Engineer: The target is methylated-DNA--protein-cysteine methyltransferase from Pseudomonadota.

Target sequence: MNQGYWDRFETALGTVSVAVDDRGRVTRVSFGVTTAAGGRAAQRCRPVCDQLREYFAGTRTSFDLVLDPSGTPFQQRVWRALADIPYGTVCGYGDLARRIGNSGAARAVGQANGANPLPIIIPCHRVIAANGSIGGYSSGLRIKRQLLALERIELAA

Starting minibinder: MIRRRFDTEAEARATVREFGFEDVRFVRDGPTPVVEWDMEDARRGYFDPPEGLSRRLRANRRLFRR

Folding the sequences together gives this model.
């Protein structure tokens, strides 16, 4: 990949870092400080940071950004299906596997979900276990609960 | 069971229609409208969306293009 450009901003959930490529396509979102070789570039990252700030403020429920997450064809298929999960709802790992045409692949779907390089924008936090419990999250369950709570979702289990 | 809080009852009812949820319950937590449902009901809004949600899905698919 070409050099990337990064920025960060503070949220109630902590620092969020983003990266874009030289065409402005979003290549990374992470919790914590993460940099990219092209340097910190607020203007290049402004569209993705502005939309994420609006999401954290509760005023944005979908994103209008061009994404370029790196991954295998299977990961890409999972991530595209994740992007279809609407704000303020959830689905199960098995449901997602069925959506991508491989109903027996719930474990592999969970692994691809956890490898999502663009959390929030690609809403991996909206996938939960079939029994209604929260399931796993690569950035920790506290952050997953907080993202769901921001979307006003509450799980009984 | 899954719960979602809304600002108004009109918003809650519009959302349920948009997502095509079945067997949801409209309740209140004091003045706050709440919709409750089980995981089975949420899957319809994801896999068999009403026309409004279909427009959102098309917009989201464009996120990966260019």
């Amino acid at each position: 990949m070409n050099q990337g450009y990064w920025d960060r901003f503070e949220t109630a959930l902590g620092t969020v870092s983003v990266a874009v490529d030289d065409r402005g396509r979003v290549t990374r979102v992470s919790f914590g400080v993460t940099t990219a070789a092209g340097g910190r570039a607020a203007q290049r990252c402004r569209p993705v940071c502005d939309q994420l700030r609006e999401y954290f403020a509760g005023t944005r429920t979908s994103f209008d950004l061009v994404l370029d997450p790196s991954g295998t064809p299977f990961q890409q298929r999972v991530w595209r299906a994740l992007a279809d999960i609407p704000y303020g709802t959830v689905c199960g790992y098995g449901d997602l596997a069925r959506r991508i045409g491989n109903s027996g692949a719930a474990r592999a779907v969970g692994q691809a979900n956890g490898a999502n390089p663009l959390p929030i924008i690609i809403p991996c936090h909206r996938v939960i276990a079939a029994n209604g419990s929260i399931g796993g999250y690569s950035s920790g369950l506290r952050i997953k609960r907080q993202l769901l709570a921001l979307e006003r979702i509450e799980l009984a289990a | 069971m899954i719960r979602r809080r809304f600002d108004t009852e009109a918003e809650a009812r519009a959302t349920v229609r948009e997502f095509g949820f079945e067997d949801v319950r409209f309740v209140r937590d004091g003045p706050t409208p709440v919709v409750e449902w089980d995981m089975e009901d949420a899957r319809r809004g994801y896999f068999d969306p009403p026309e409004g949600l279909s427009r959102r899905l098309r917009a989201n698919r464009r996120l990966f293009r260019r």

Analyst: All structures and binding effects here are computed, and would need experiments to confirm them.

Engineer: Binder Y46, in helix 2, hydrogen-bonds to the backbone of target A81 and lies against D84, I85 and C91. What does Y46S do to the strength of the complex?

Analyst: Nothing notable is predicted, so the parent stays. Serine only grazes target V90, but the binder shifts and makes new contacts, including a salt bridge from its D48 to target R99, which may compensate.

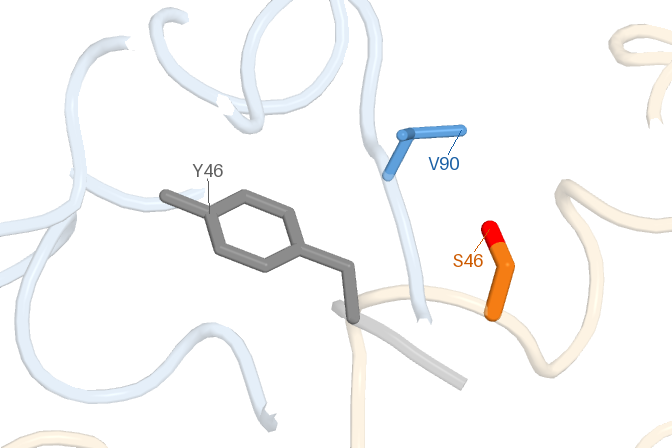
Y46S near target V90, with the old binder laid onto the new pose; old side chains are gray, new ones orange and target residues blue. The close-ups each come from a single predicted structure, whose polar contacts are dashed; the text goes by what most predictions agree on, which may be fewer bonds.

Engineer: Binder R43 touches target D95, N60 hydrogen-bonds to target A83's backbone, and F64 nestles among target L67, P69, R80, A83 and I122. After R43I/N60L/F64L, does the binder attach better?

Analyst: No, it is predicted to attach far less well, and the parent stays. No reliable pose emerges. Losing the ring at 64 may matter, but the three mutations cannot be separated.

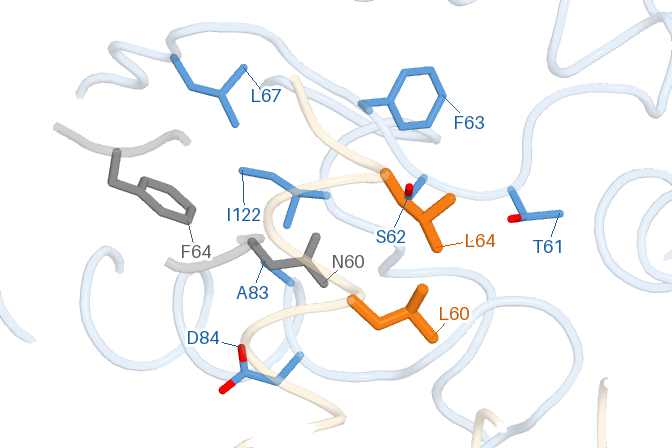
F64L and N60L laid onto the earlier pose, near target L67, A83 and I122.

Engineer: Binder F47, in helix 2, rests against target D95 and R99. What does F47L do to affinity?

Analyst: It raises predicted affinity, and this mutant becomes the parent. Leucine keeps only the contact with target R99. A smaller hydrophobic group may fit more easily, though the contacts alone don't explain the gain.

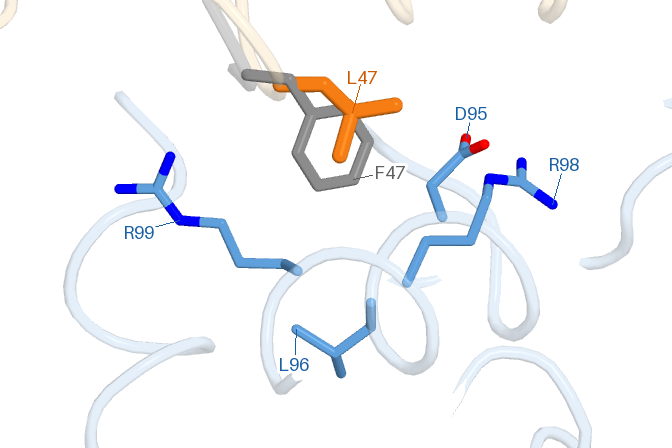
F47L beside target D95, L96, R98 and R99.

Engineer: Binder F6, in a loop, just brushes target R152. What does F6Y do to the strength of the complex?

Analyst: Its computed strength hardly moves, so the parent stays. Tyrosine makes the same glancing contact, and binder R4 gains a hydrogen bond to target E151's backbone without evident benefit.

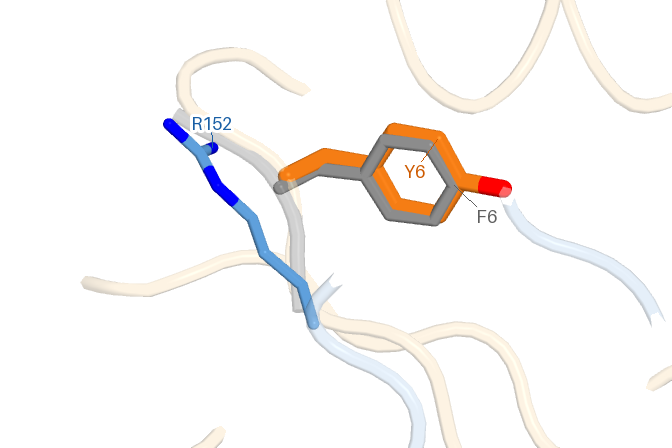
F6Y beside target R152.

Engineer: Binder R3, in strand 1, holds target E154 by a backbone hydrogen bond and a salt bridge. F64 occupies the patch around target L67 and I122, and R66's backbone bonds to target R25. Does R3L/F64I/R66V attach better?

Analyst: No, predicted attachment is much poorer, with no dependable pose, and the parent stays. Leucine cannot form the salt bridge and the ring at 64 is gone again, but neither loss is isolated.

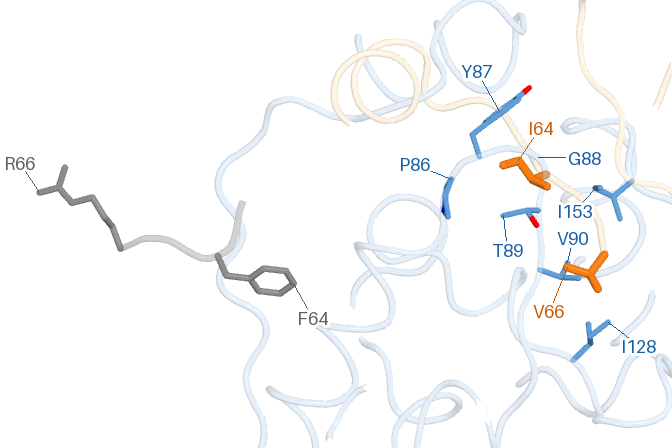
F64I and R66V laid onto the earlier pose, with target P86, Y87, V90 and I153 among the residues drawn.

Engineer: Binder W37, in strand 3, skims target G88, T89 and I153, while L47 meets target R99 and L57 meets target D84. What does W37F/L47D/L57R do to affinity?

Analyst: Predicted affinity holds steady, and the parent stays. Binder D47 forms a salt bridge with target R98, while R57 bonds to target D84's backbone but approaches the like-charged R99. Gains and costs may cancel.

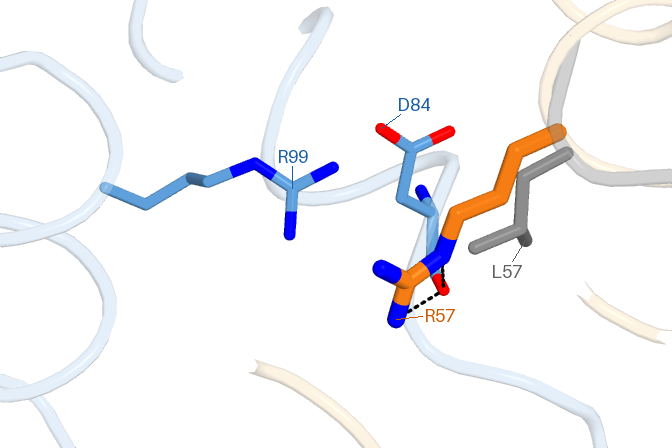
L57R beside target D84 and R99.

Engineer: What does W37F alone, at that light contact with target G88, T89 and I153, do to the complex?

Analyst: It strengthens the modelled complex and is carried forward. Phenylalanine still skims target G88 and T89, while binder M39, A42 and Y46 gain contacts with target G132, V90 and D95, respectively. The smaller ring may let helix 2 settle closer. This also suggests that L47D/L57R together offset its benefit.

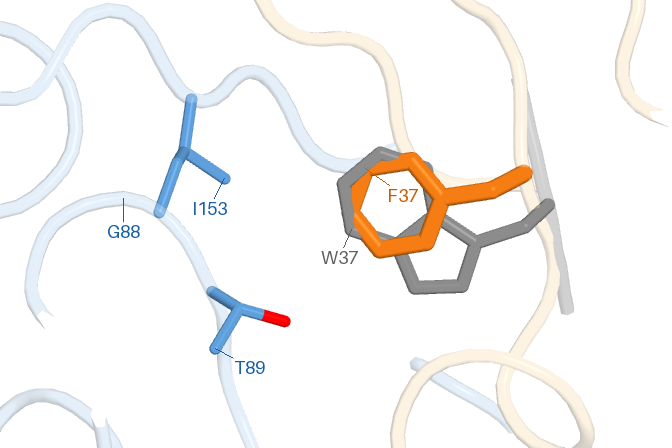
W37F near target G88, T89 and I153.

Engineer: The binder's terminal R66 leans on target V66. After R66S, does it attach better?

Analyst: No, about as before in the prediction, so the parent stays. Serine finds no lasting contact, suggesting that this side chain contributes little.

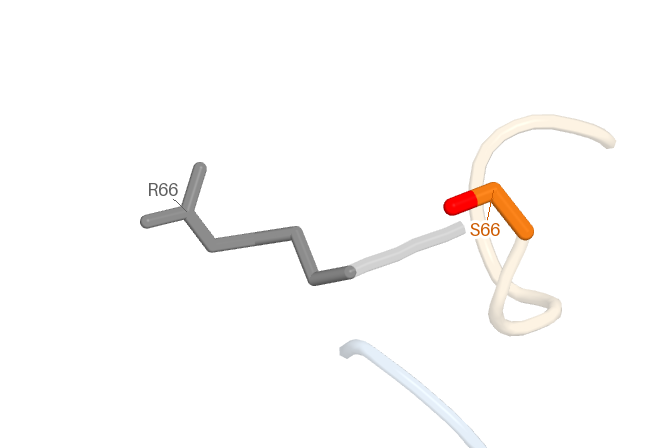
R66S with the old binder laid onto the new pose and no target residue near enough to draw.

Engineer: Binder L47 now lies against target D95, R98 and R99. What does L47K do to affinity?

Analyst: It lowers predicted affinity sharply, and leucine stays. Lysine hardly reaches target R99. The two target arginines probably repel its positive charge, whereas leucine can rest on their carbon stems.

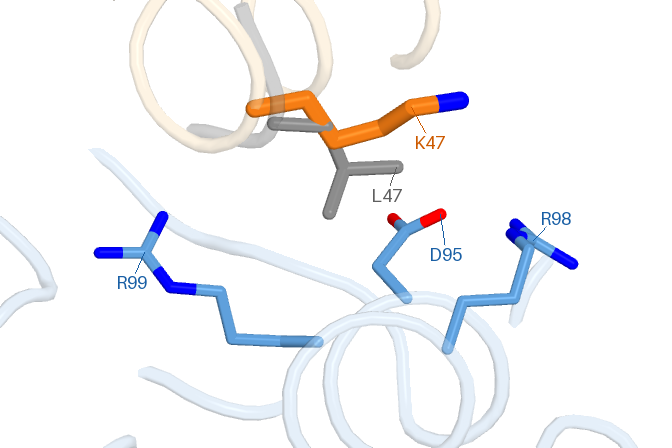
L47K beside target D95, R98 and R99.

Engineer: Binder R65, in the tail, has no stable target contact. What does R65A do to the strength of the complex?

Analyst: Nothing notable is computed, and the parent stays. Alanine touches target R25 and D68 and forms a backbone hydrogen bond with L67, so added contacts need not bring a gain.

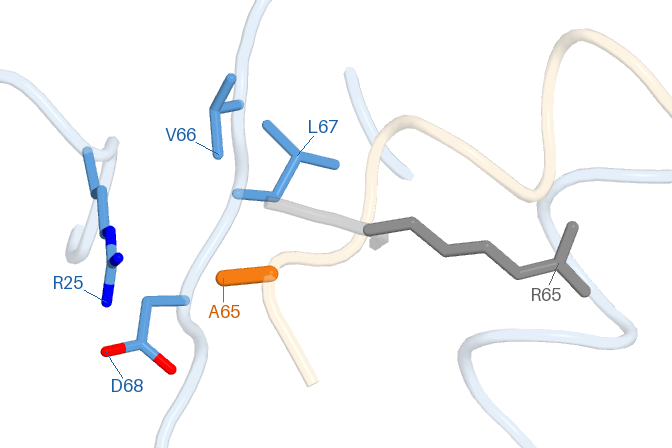
R65A near target R25, V66, L67 and D68.

Engineer: Binder Y46 now sits among target D84, I85, C91, D95, L96 and R99, still bonded to A81's backbone. Does Y46W attach better?

Analyst: No, it is expected to attach far less well, and tyrosine stays. Tryptophan keeps those neighbors but moves the hydrogen bond from target A81 to D84. Since serine is tolerated in the starting design, excess bulk seems a likelier cause than the lost bond.

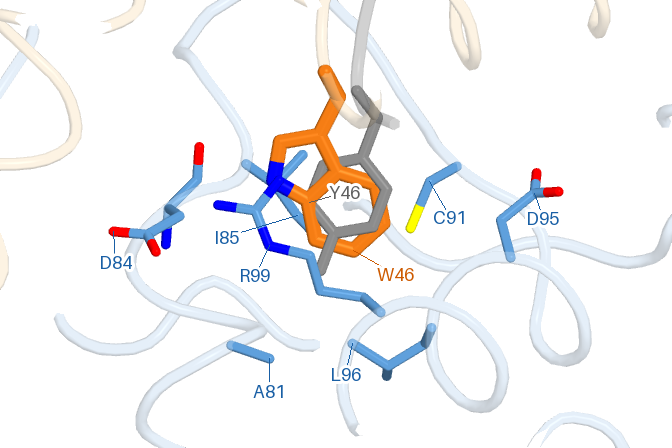
Y46W among target A81, D84, I85, C91 and R99.

Engineer: Binder F6 brushes target R152, S54 has no persistent contact, and L63, in helix 3, touches target F63, D64, L65 and L67. What does F6Y/S54A/L63Q do to affinity?

Analyst: It raises computed affinity, giving a new parent. Binder Q63 hydrogen-bonds to the backbones of target F63 and L65 and keeps its main-chain bond with L67. Binder Y6 and A54 add no contacts. An amide suits exposed backbone, but the credit belongs to the set.

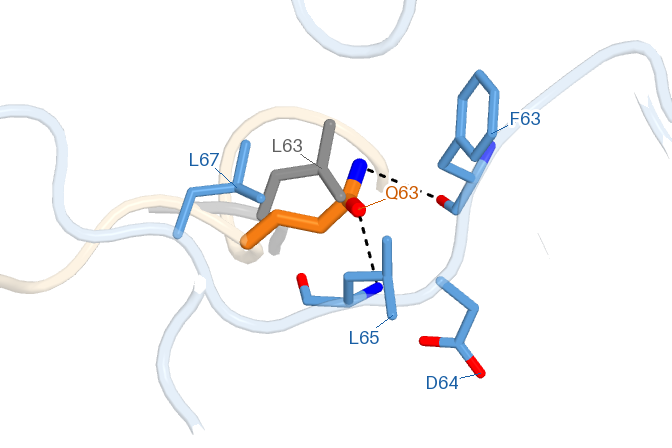
L63Q beside target F63, D64, L65 and L67.

Engineer: Binder F37 only grazes target G88 and T89. What does F37Q do to the strength of the complex?

Analyst: It greatly weakens the predicted complex, so phenylalanine stays. Glutamine holds no lasting target contact, and contacts along binder strand 1 rearrange. An aromatic ring here may support the binder's own fold.

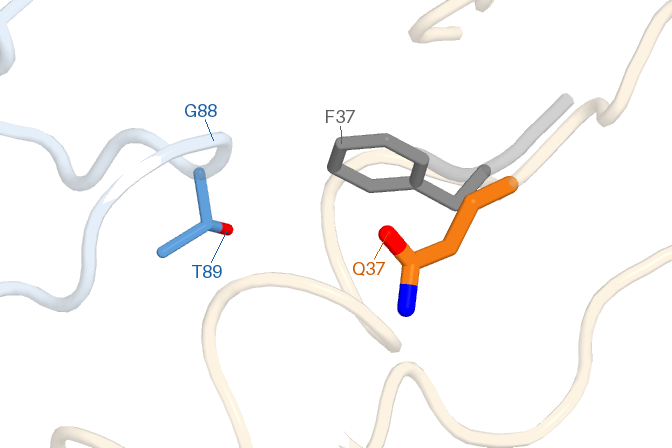
F37Q near target G88 and T89.

Engineer: Binder Y46 offers its hydroxyl to target A81's backbone. After Y46F, does the binder attach better?

Analyst: No, modelled attachment is about as before, and the parent stays. The hydrogen bonds to target A81 and R99 disappear while the ring keeps its other contacts, so the hydroxyl appears dispensable.

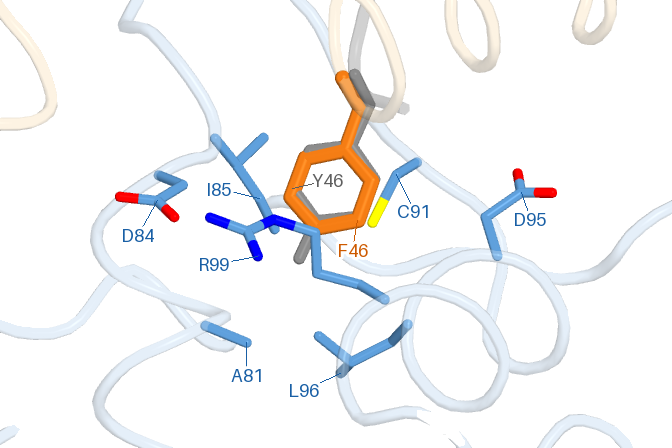
Y46F among target A81, I85, C91, L96 and R99.

Engineer: Binder F26, in strand 2, has no stable contact, and N60 brushes target A83. Binder R65 touches target D68 and the like-charged R25, while its backbone bonds to target L67 and R80. What does F26Y/N60Q/R65A do to affinity?

Analyst: It raises predicted affinity, and all three are carried forward. Binder A65 keeps target L67 and D68, Q60 lightly meets target S62 and A83, and Y26 adds no contact. Relieving repulsion with target R25 may help, but R65A alone is neutral in an earlier parent, so the cause is uncertain.

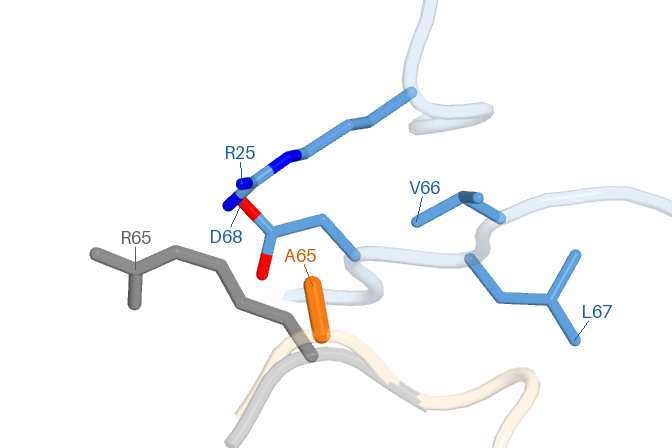
R65A beside target R25, V66, L67 and D68.

Engineer: In this parent, binder Y46 still bonds to target A81. What does Y46F do to the complex now?

Analyst: Again nothing notable is predicted, and tyrosine stays. Phenylalanine preserves the packing around target I85, C91 and L96, which seems sufficient.

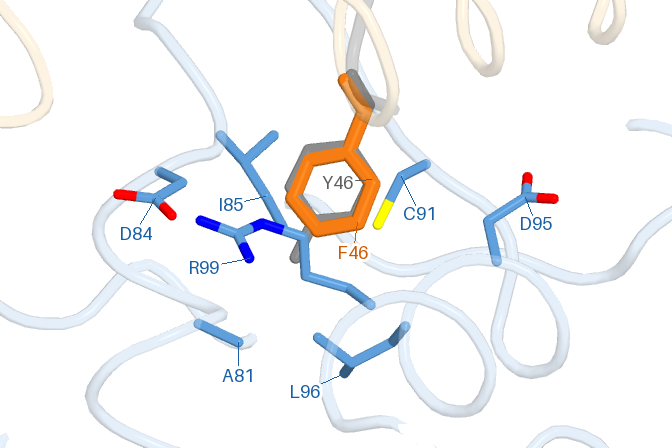
Y46F near target A81, D84, I85, C91 and L96.

Engineer: Binder F19, in helix 1, covers target P86 and T89. M39, in helix 2, meets target C91, I128 and G132, and Y46 bonds to target A81. Does F19H/M39R/Y46F attach better?

Analyst: No, predicted attachment is far weaker, and the parent stays. Binder H19 loses target T89, and R39 loses target C91 and I128 while bonding to A130's backbone. Y46F alone is neutral, so the likely cost is putting polar groups at 19, 39 or both.

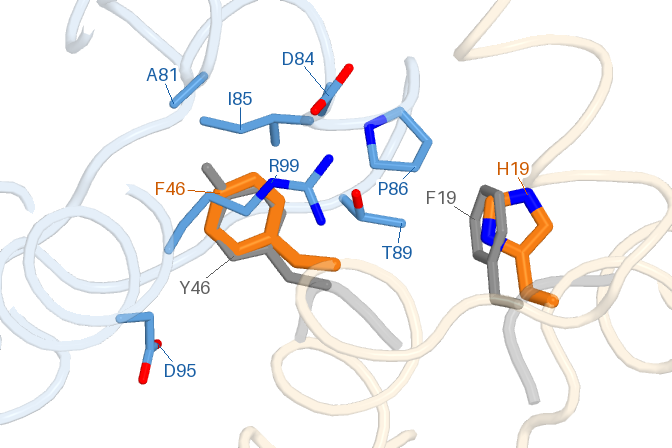
Y46F and F19H near target A81, I85, P86 and T89.

Engineer: Binder Q63 touches target L65 and L67 and hydrogen-bonds to both backbones. What does Q63L do to affinity?

Analyst: Nothing meaningful; computed affinity holds steady, and glutamine stays. Leucine touches target D64 and L67 and keeps the main-chain bond to L67. That casts doubt on glutamine's side-chain bonds as the source of the earlier gain.

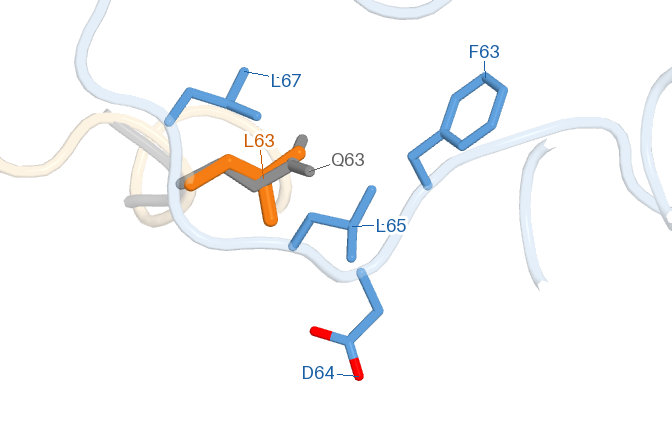
Q63L beside target F63, D64, L65 and L67.

Engineer: Which design comes out best overall?

Analyst: The one carrying F6Y/F26Y/W37F/F47L/S54A/N60Q/L63Q/R65A. It is predicted to bind far better than the starting design, with a confidently modelled interface.

Its sequence: MIRRRYDTEAEARATVREFGFEDVRYVRDGPTPVVEFDMEDARRGYLDPPEGLARRLRAQRRQFAR

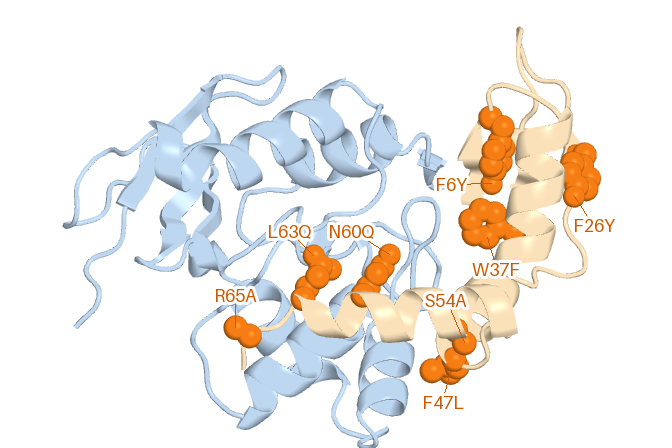
The whole final complex, with the target pale blue, the binder pale orange and side chains that differ from the start as orange spheres.

Engineer: What does this target want from a binder?

Analyst: The predictions favor backbone pairing at both ends of the binder. Its M1, R3 and R5 pair with target A156, E154 and R152, supported by salt bridges from binder R3 to target E154 and binder D7 to target R152. At the other end, binder positions 63 and 65 bond to target L67's backbone, with glutamine or leucine serving at 63 and alanine sufficing at 65.

They also favor hydrophobic side chains of the right size: leucine at 47 against target R98 and R99, tyrosine or phenylalanine at 46 beside target I85 and C91, and phenylalanine at 37. Binder F19 on target P86, M39 on target I128 and F64 near target L67 and I122 look worth keeping, though that evidence comes only from combined mutations.

The predictions disfavor lysine at 47, tryptophan at 46 and glutamine at 37, along with the combinations that make 19 and 39 polar or remove the ring at 64.